# Designing a minibinder for a clostridial CN hydrolase domain

How does a small protein grip a surface made largely of β-strands? Their backbone needs hydrogen-bond partners, while their greasy side chains need cover of a matching shape. That is the problem posed by our target, a CN hydrolase domain-containing protein from Clostridia.

Target: MNGITVGIRICFEVRFPEYFRELYCQNTDLNVILFYDVSDNNDTDRYNLLKTHLQTRAVENICPILSVSSIAPFQTASTMFVGKSGQIIIECNRNHENLMVCSF

Starting binder: MPHKILVEQIRRSEPLDDDDEELVVDEDRVEVRRSSDGSRATFSVYADDGSVSRAYVILDDVKVVPVRRFR

The two are predicted to dock like this:
Amino acid sequence: MNGITVGIRICFEVRFPEYFRELYCQNTDLNVILFYDVSDNNDTDRYNLLKTHLQTRAVENICPILSVSSIAPFQTASTMFVGKSGQIIIECNRNHENLMVCSF
Amino acid sequence: MPHKILVEQIRRSEPLDDDDEELVVDEDRVEVRRSSDGSRATFSVYADDGSVSRAYVILDDVKVVPVRRFR
């Protein structure tokens, strides 16, 4: 009863709502998405698309999402925390060392 | 009560605590661990150049739902 259930998804899984609906059905309190997907260039279009997916997956399942993305050579997704309303609460600068502190 | 998240997006990694339980994730570039007392989950994403992004989710009791794909 005490404690927090954390869901895990990886990279491309953000593109498919059913993967996150499955987490919702397991009553996750936080969904963590891990991105190792990188690009040879600073692909702003792909970054913006992934951000839209993250916001949608958070609001539709009423569950905050923590995105964690490796730095190099170019991040496609940024490391960010999205609230359960779909708002981006805090976001690291892509392609730079950063520290982020948030709570939920 | 709020739960704290600390995220490091850095070019070097430190070794994780040897006592942490590694949870199975079928992906070599990703590591998920849970502390032995259950108060912390650690999520790591590694790049080829040795850089890492690592999130520490500080909780009273962490239950991690593993990655699963539909067929």

Every structure and outcome here is computed, and none is measured. Each design makes swaps in the template, the best binder so far, and is compared with it.

## Design 1

Q: What happens when we swap the binder's Ile10 to Leu?

A: The modelled interface improves, and this becomes the template. Both side chains, on the binder's first strand, merely graze target Ile71 and Glu97. Binder Gln9 gains contact with target Cys92, but the sixth strand loses backbone hydrogen bonds, so the contacts offer no clear explanation.

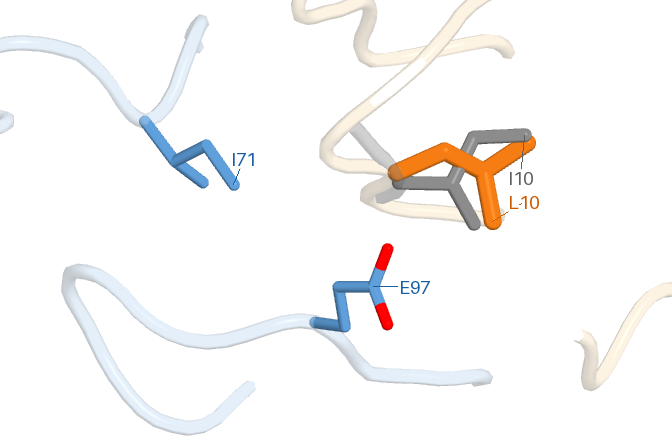
Ile10 to Leu beside target Ile71 and Glu97, with the old side chain gray, the new one orange and target residues blue. Each close-up shows one of several predicted models, with close polar atoms joined by dashes; the text follows the consensus of the predictions, so the two can differ.

## Design 2

Q: How does Val45 to Met fare?

A: It is predicted to be very harmful, and the template stays. From the fourth strand, valine meets target Tyr36, Val68 and Ser70. Methionine keeps Tyr36 and reaches Cys11, Leu34 and Phe35 but leaves the other two, while binder Gln9 and Arg29 lose contacts. Its long side chain may unsettle the surrounding fit.

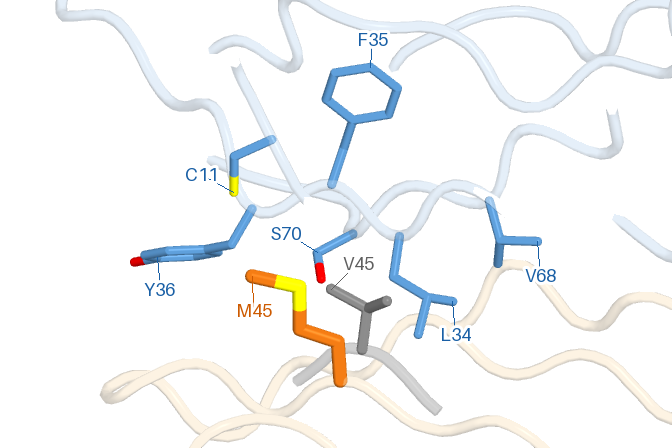
Val45 to Met with target Cys11, Leu34, Phe35, Tyr36, Val68 and Ser70.

## Design 3

Q: Suppose we combine Val7 to Asn with Val32 to Leu?

A: The binder is far less likely to bind, by the model, so both are dropped. In the template, Val7 pairs its backbone with target Met100 and touches Leu66 and Thr79, while Val32 covers target Ile8. Now the binder cannot be placed reliably. A polar amide in greasy surroundings is a plausible cause, though leucine's bulk could contribute.

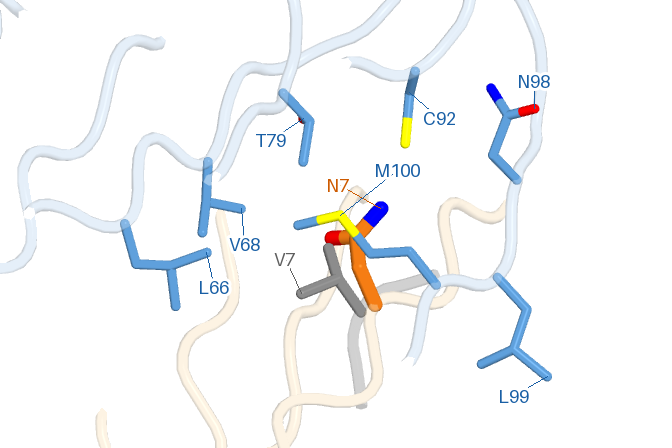
Val7 to Asn with target residues including Leu66, Thr79 and Met100.

## Design 4

Q: What about Pro2 to Val, Ile5 to Gln and Leu59 to Val?

A: The modelled interface deteriorates sharply, and we keep the template. Ile5 nestles against target Leu66, Phe81, Cys102 and Phe104, but glutamine finds no stable partner. The pose shifts and binder His3 lets go of target Phe104. Val2 makes no lasting contact, while Val59 still reaches target Ile4. Losing the hydrophobic Ile5 is the likeliest cause, though it is not tested alone.

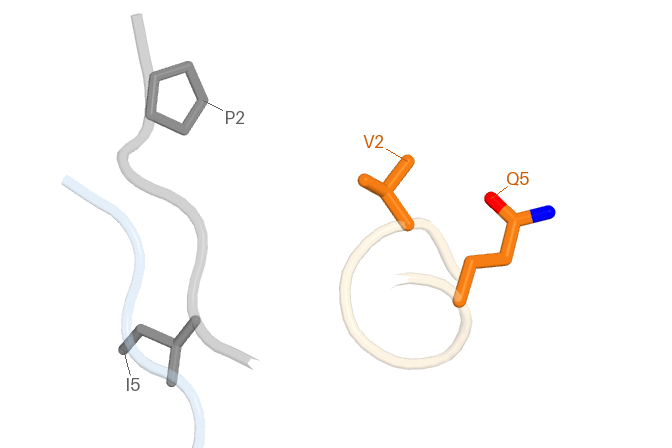
Ile5 to Gln and Pro2 to Val, with the old binder overlaid on the new pose.

## Design 5

Q: What follows from Lys4 to Leu, Leu59 to Ser and Lys63 to Arg?

A: Together they are expected to enhance affinity, and all enter the template. Lys63 has no consistent partner, whereas Arg63 hydrogen-bonds to target Thr5 and pairs its backbone with target Ile4 and Val6. Leu4 and Ser59 touch the target only lightly. Firmer pairing of the sixth strand may explain the gain, but no single swap can claim it.

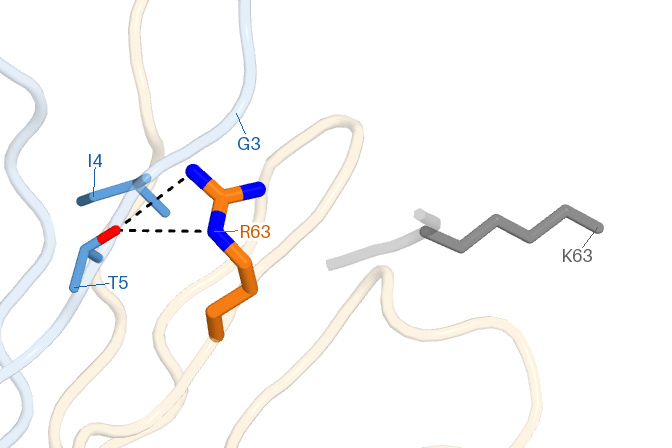
Lys63 to Arg with target Gly3, Ile4 and Thr5, the old binder overlaid on the new pose.

## Design 6

Q: What does Ser53 to Ala do?

A: It is predicted to be harmless, with no gain, so serine stays. This fifth-strand residue trades a hydrogen bond to the backbone of target Ser69 for contact with Val68 and Ser69, perhaps an even exchange.

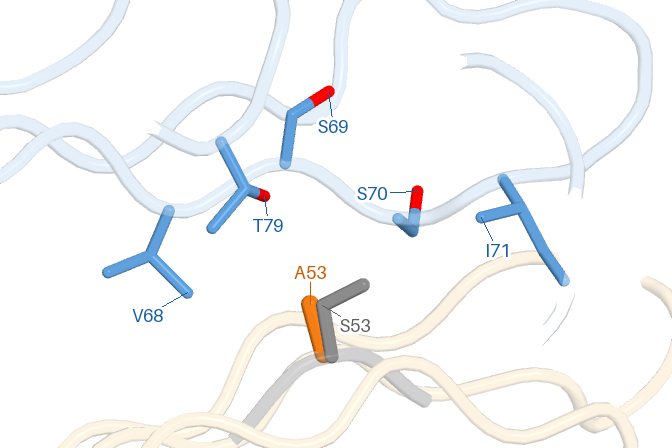
Ser53 to Ala with target Val68, Ser69, Ser70, Ile71 and Thr79.

## Design 7

Q: And Leu10 to Lys with Asp26 to Glu?

A: Expected affinity hardly moves, and neither is kept. Lysine skims target Ile71 and Glu97 just as leucine does, forming no salt bridge. Glu26, in a loop, loses aspartate's faint contact with target Ile10 and Tyr36.

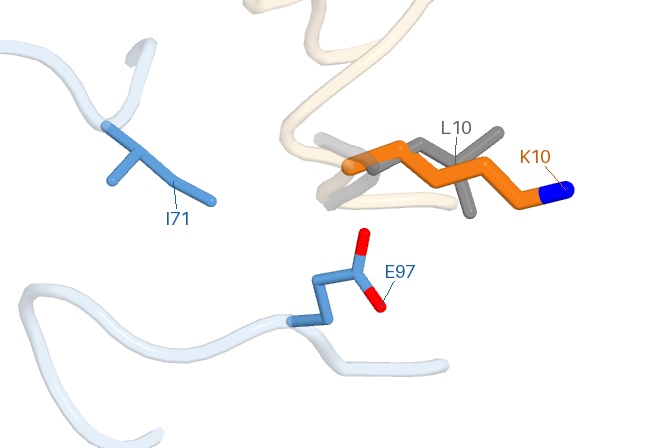
Leu10 to Lys beside target Ile71 and Glu97.

## Design 8

Q: How do Met1 to Tyr, Leu4 to Tyr and Val45 to Leu compare?

A: The modelled interface is about as good, so the template stands. Tyr1 brushes target Asn2, and Tyr4 rests on target Ser103. Leu45 gives up target Leu34, Tyr36 and Val68 but, unlike methionine, retains Ser70 and adds Ser69. That may make it more tolerable, unless the tyrosines offset a cost.

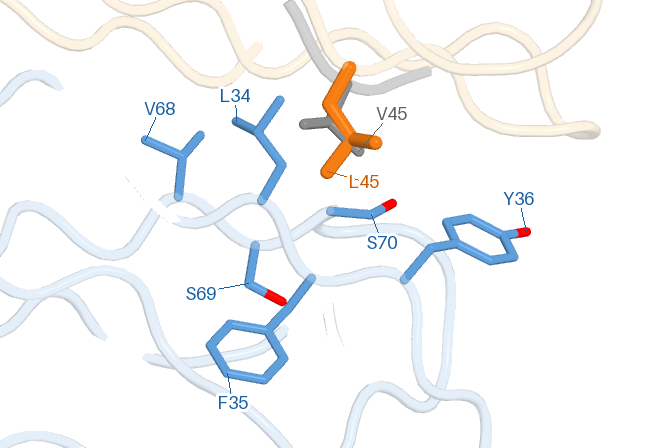
Val45 to Leu with target Leu34, Phe35, Tyr36, Val68, Ser69 and Ser70.

## Design 9

Q: What if we swap Ser51 to Leu and Ser59 to Tyr?

A: The pair is expected to reduce affinity and is discarded. Leu51 adds target Ala72 to serine's contact with Ile71. Tyr59 presses against target Asn2, Gly3 and Ile4, which serine only skirts. Contact grows, so it does not explain the loss, and either swap could be responsible.

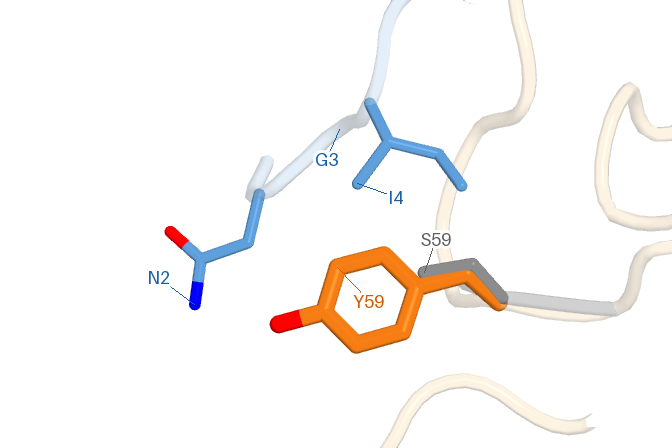
Ser59 to Tyr with target Asn2, Gly3 and Ile4.

## Design 10

Q: What comes of Glu27 to Lys, Arg29 to Glu and Val62 to Leu?

A: The model finds binding about equally likely, and the template remains. Position 27 has no regular partner with either charge, Glu29 still lies against target Tyr36, and Leu62 still covers target Ile4. These loop charges seem to matter little.

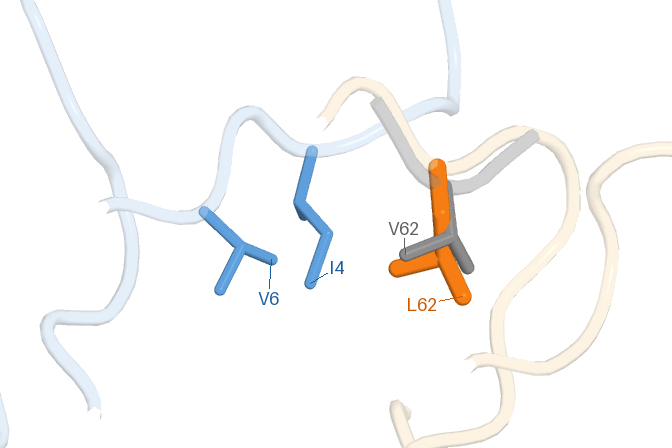
Val62 to Leu with target Ile4 and Val6.

## Design 11

Q: How about Met1 to His with Phe43 to Tyr?

A: They are predicted to be harmless but no help, so neither is adopted. His1 only brushes target Phe104. Tyr43 covers target Val6, Ile8 and Val32 as phenylalanine does, suggesting that the shared ring does the work.

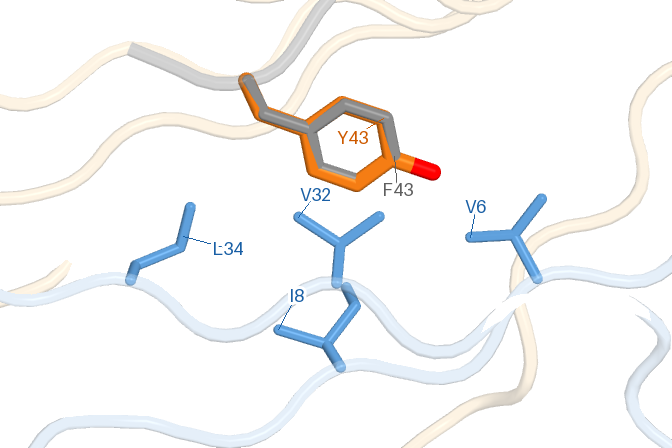
Phe43 to Tyr with target Val6, Ile8, Val32 and Leu34.

## Design 12

Q: What is the effect of Arg29 to Gly and Asp60 to Pro?

A: The modelled interface holds level, and we retain the template. Both sit in loops: glycine surrenders most of arginine's contact with target Tyr36, while proline stays against target Asn2. Neither original side chain appears essential.

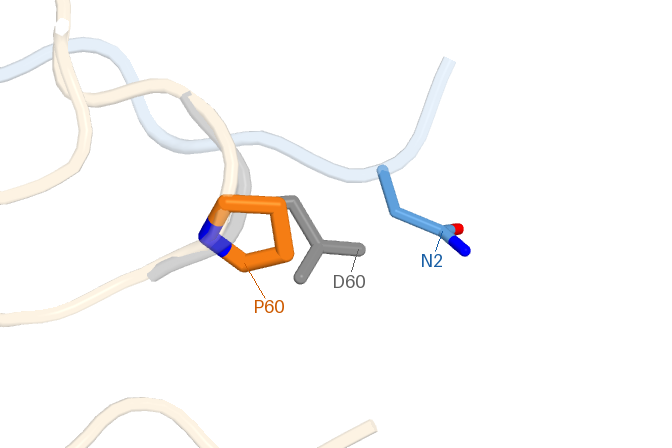
Asp60 to Pro beside target Asn2.

## Design 13

Q: Where do Asp49 to Thr and Val57 to Trp lead?

A: To a binder less likely to bind, by the model, which we set aside. Position 49 remains peripheral. Val57 touches target Leu30, and tryptophan spreads further, onto Ile4, Val6 and Phe104. Meanwhile binder Ile5 loses target Phe81, and binder Asp61 loses its backbone bond to target Ile4. The large ring may crowd these neighbours.

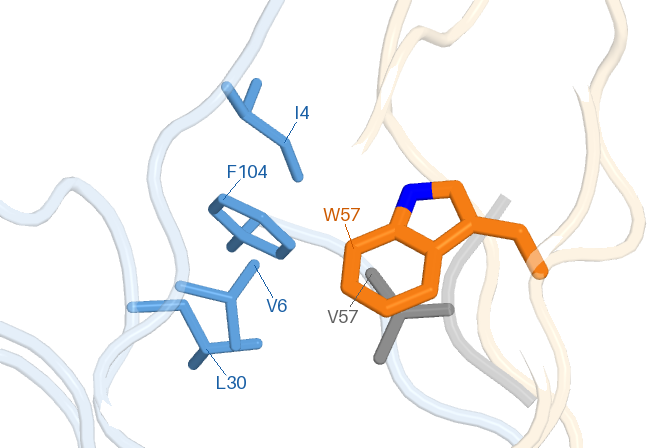
Val57 to Trp with target Ile4, Val6, Leu30 and Phe104.

## Design 14

Q: What do Met1 to Gly and Val30 to Leu bring?

A: They are predicted to be helpful, and both join the template. Leu30, on the third strand, meets target Leu34 and Tyr36 as valine does, perhaps more snugly. Gly1 comes lightly against target Ser103 and Phe104, and binder Val7 exchanges target Leu66 for Thr79 and Cys92. The credit cannot be divided between the swaps.

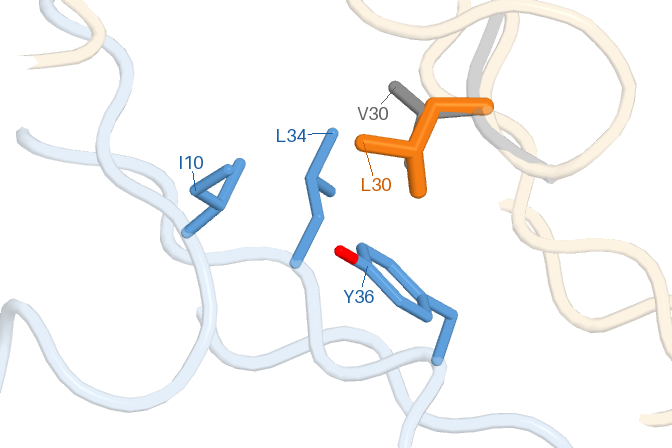
Val30 to Leu with target Ile10, Leu34 and Tyr36.

## Design 15

Q: What results from Glu8 to Arg with Arg12 to Glu?

A: Predicted affinity is essentially unchanged, so the template stays. With either charge, position 8 just grazes target Asn98 and Leu99, and position 12 target Glu97. Both probably lie too far out for charge to count.

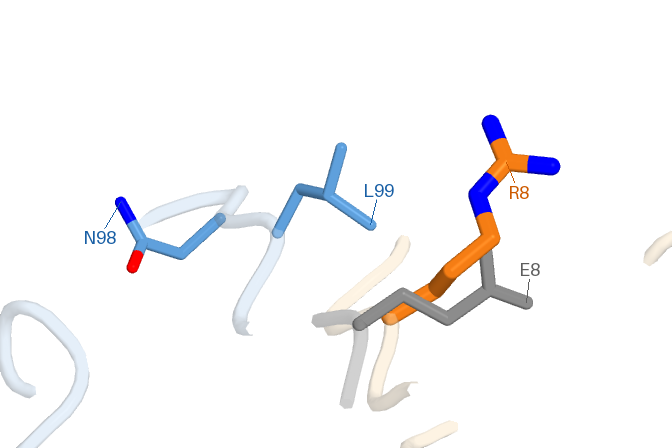
Glu8 to Arg beside target Asn98 and Leu99.

## Design 16

Q: And Asp28 to Asn with Asp60 to Pro?

A: The modelled interface neither improves nor deteriorates appreciably, and neither swap is kept. Position 28 stays clear of the target. Proline still touches target Asn2, but binder positions 59 and 60 lose their hydrogen bonds to it, which appear dispensable.

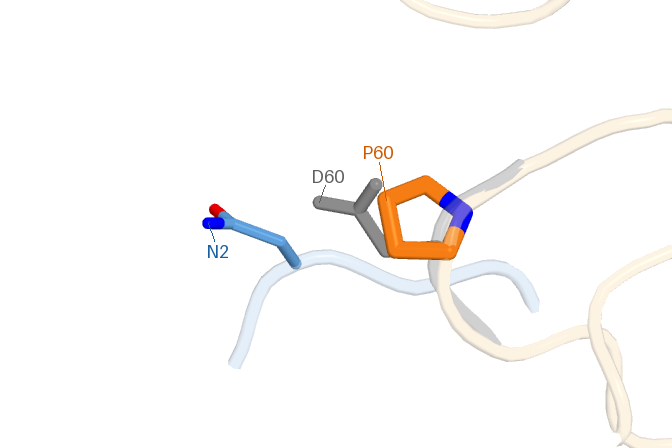
Asp60 to Pro next to target Asn2.

## What this target wants

The best binder is design 14, far more likely to bind than the start, by the model. It carries Gly1, Leu4, Leu10, Leu30, Ser59 and Arg63.

Final binder: GPHLILVEQLRRSEPLDDDDEELVVDEDRLEVRRSSDGSRATFSVYADDGSVSRAYVISDDVRVVPVRRFR

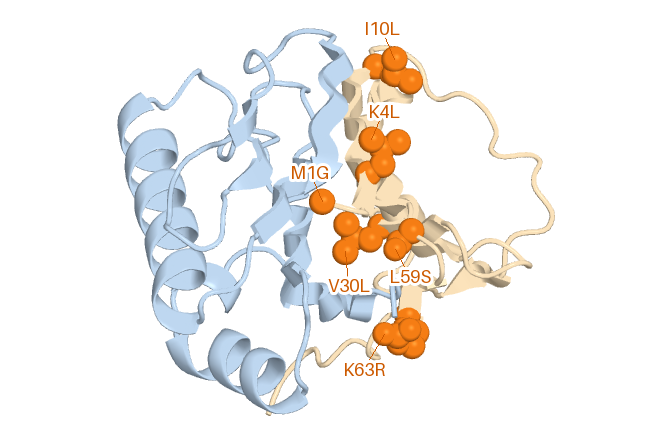
The final complex, with the target pale blue, the binder pale orange and side chains changed from the start as orange spheres.

The predictions favor backbone pairing along two edges: binder His3, Ile5, Val7 and Gln9 with target Phe104, Cys102, Met100 and Asn98, and binder Asp61, Arg63 and Val65 with target Ile4 and Val6. Gln9 adds polar bonds to target Gln75 and Thr79.

Between those edges, they favor hydrophobic binder side chains of fitting size: Ile5 and Val7, Leu30 against target Leu34 and Tyr36, an aromatic ring at 43, and compact valines at 32, 45 and 57. Peripheral charges appear fairly free to vary.

The clearest thing to avoid is methionine at 45. Judging from combined swaps, the predictions also argue against polar residues at 5 and 7, tryptophan at 57, and enlarging 51 and 59 together.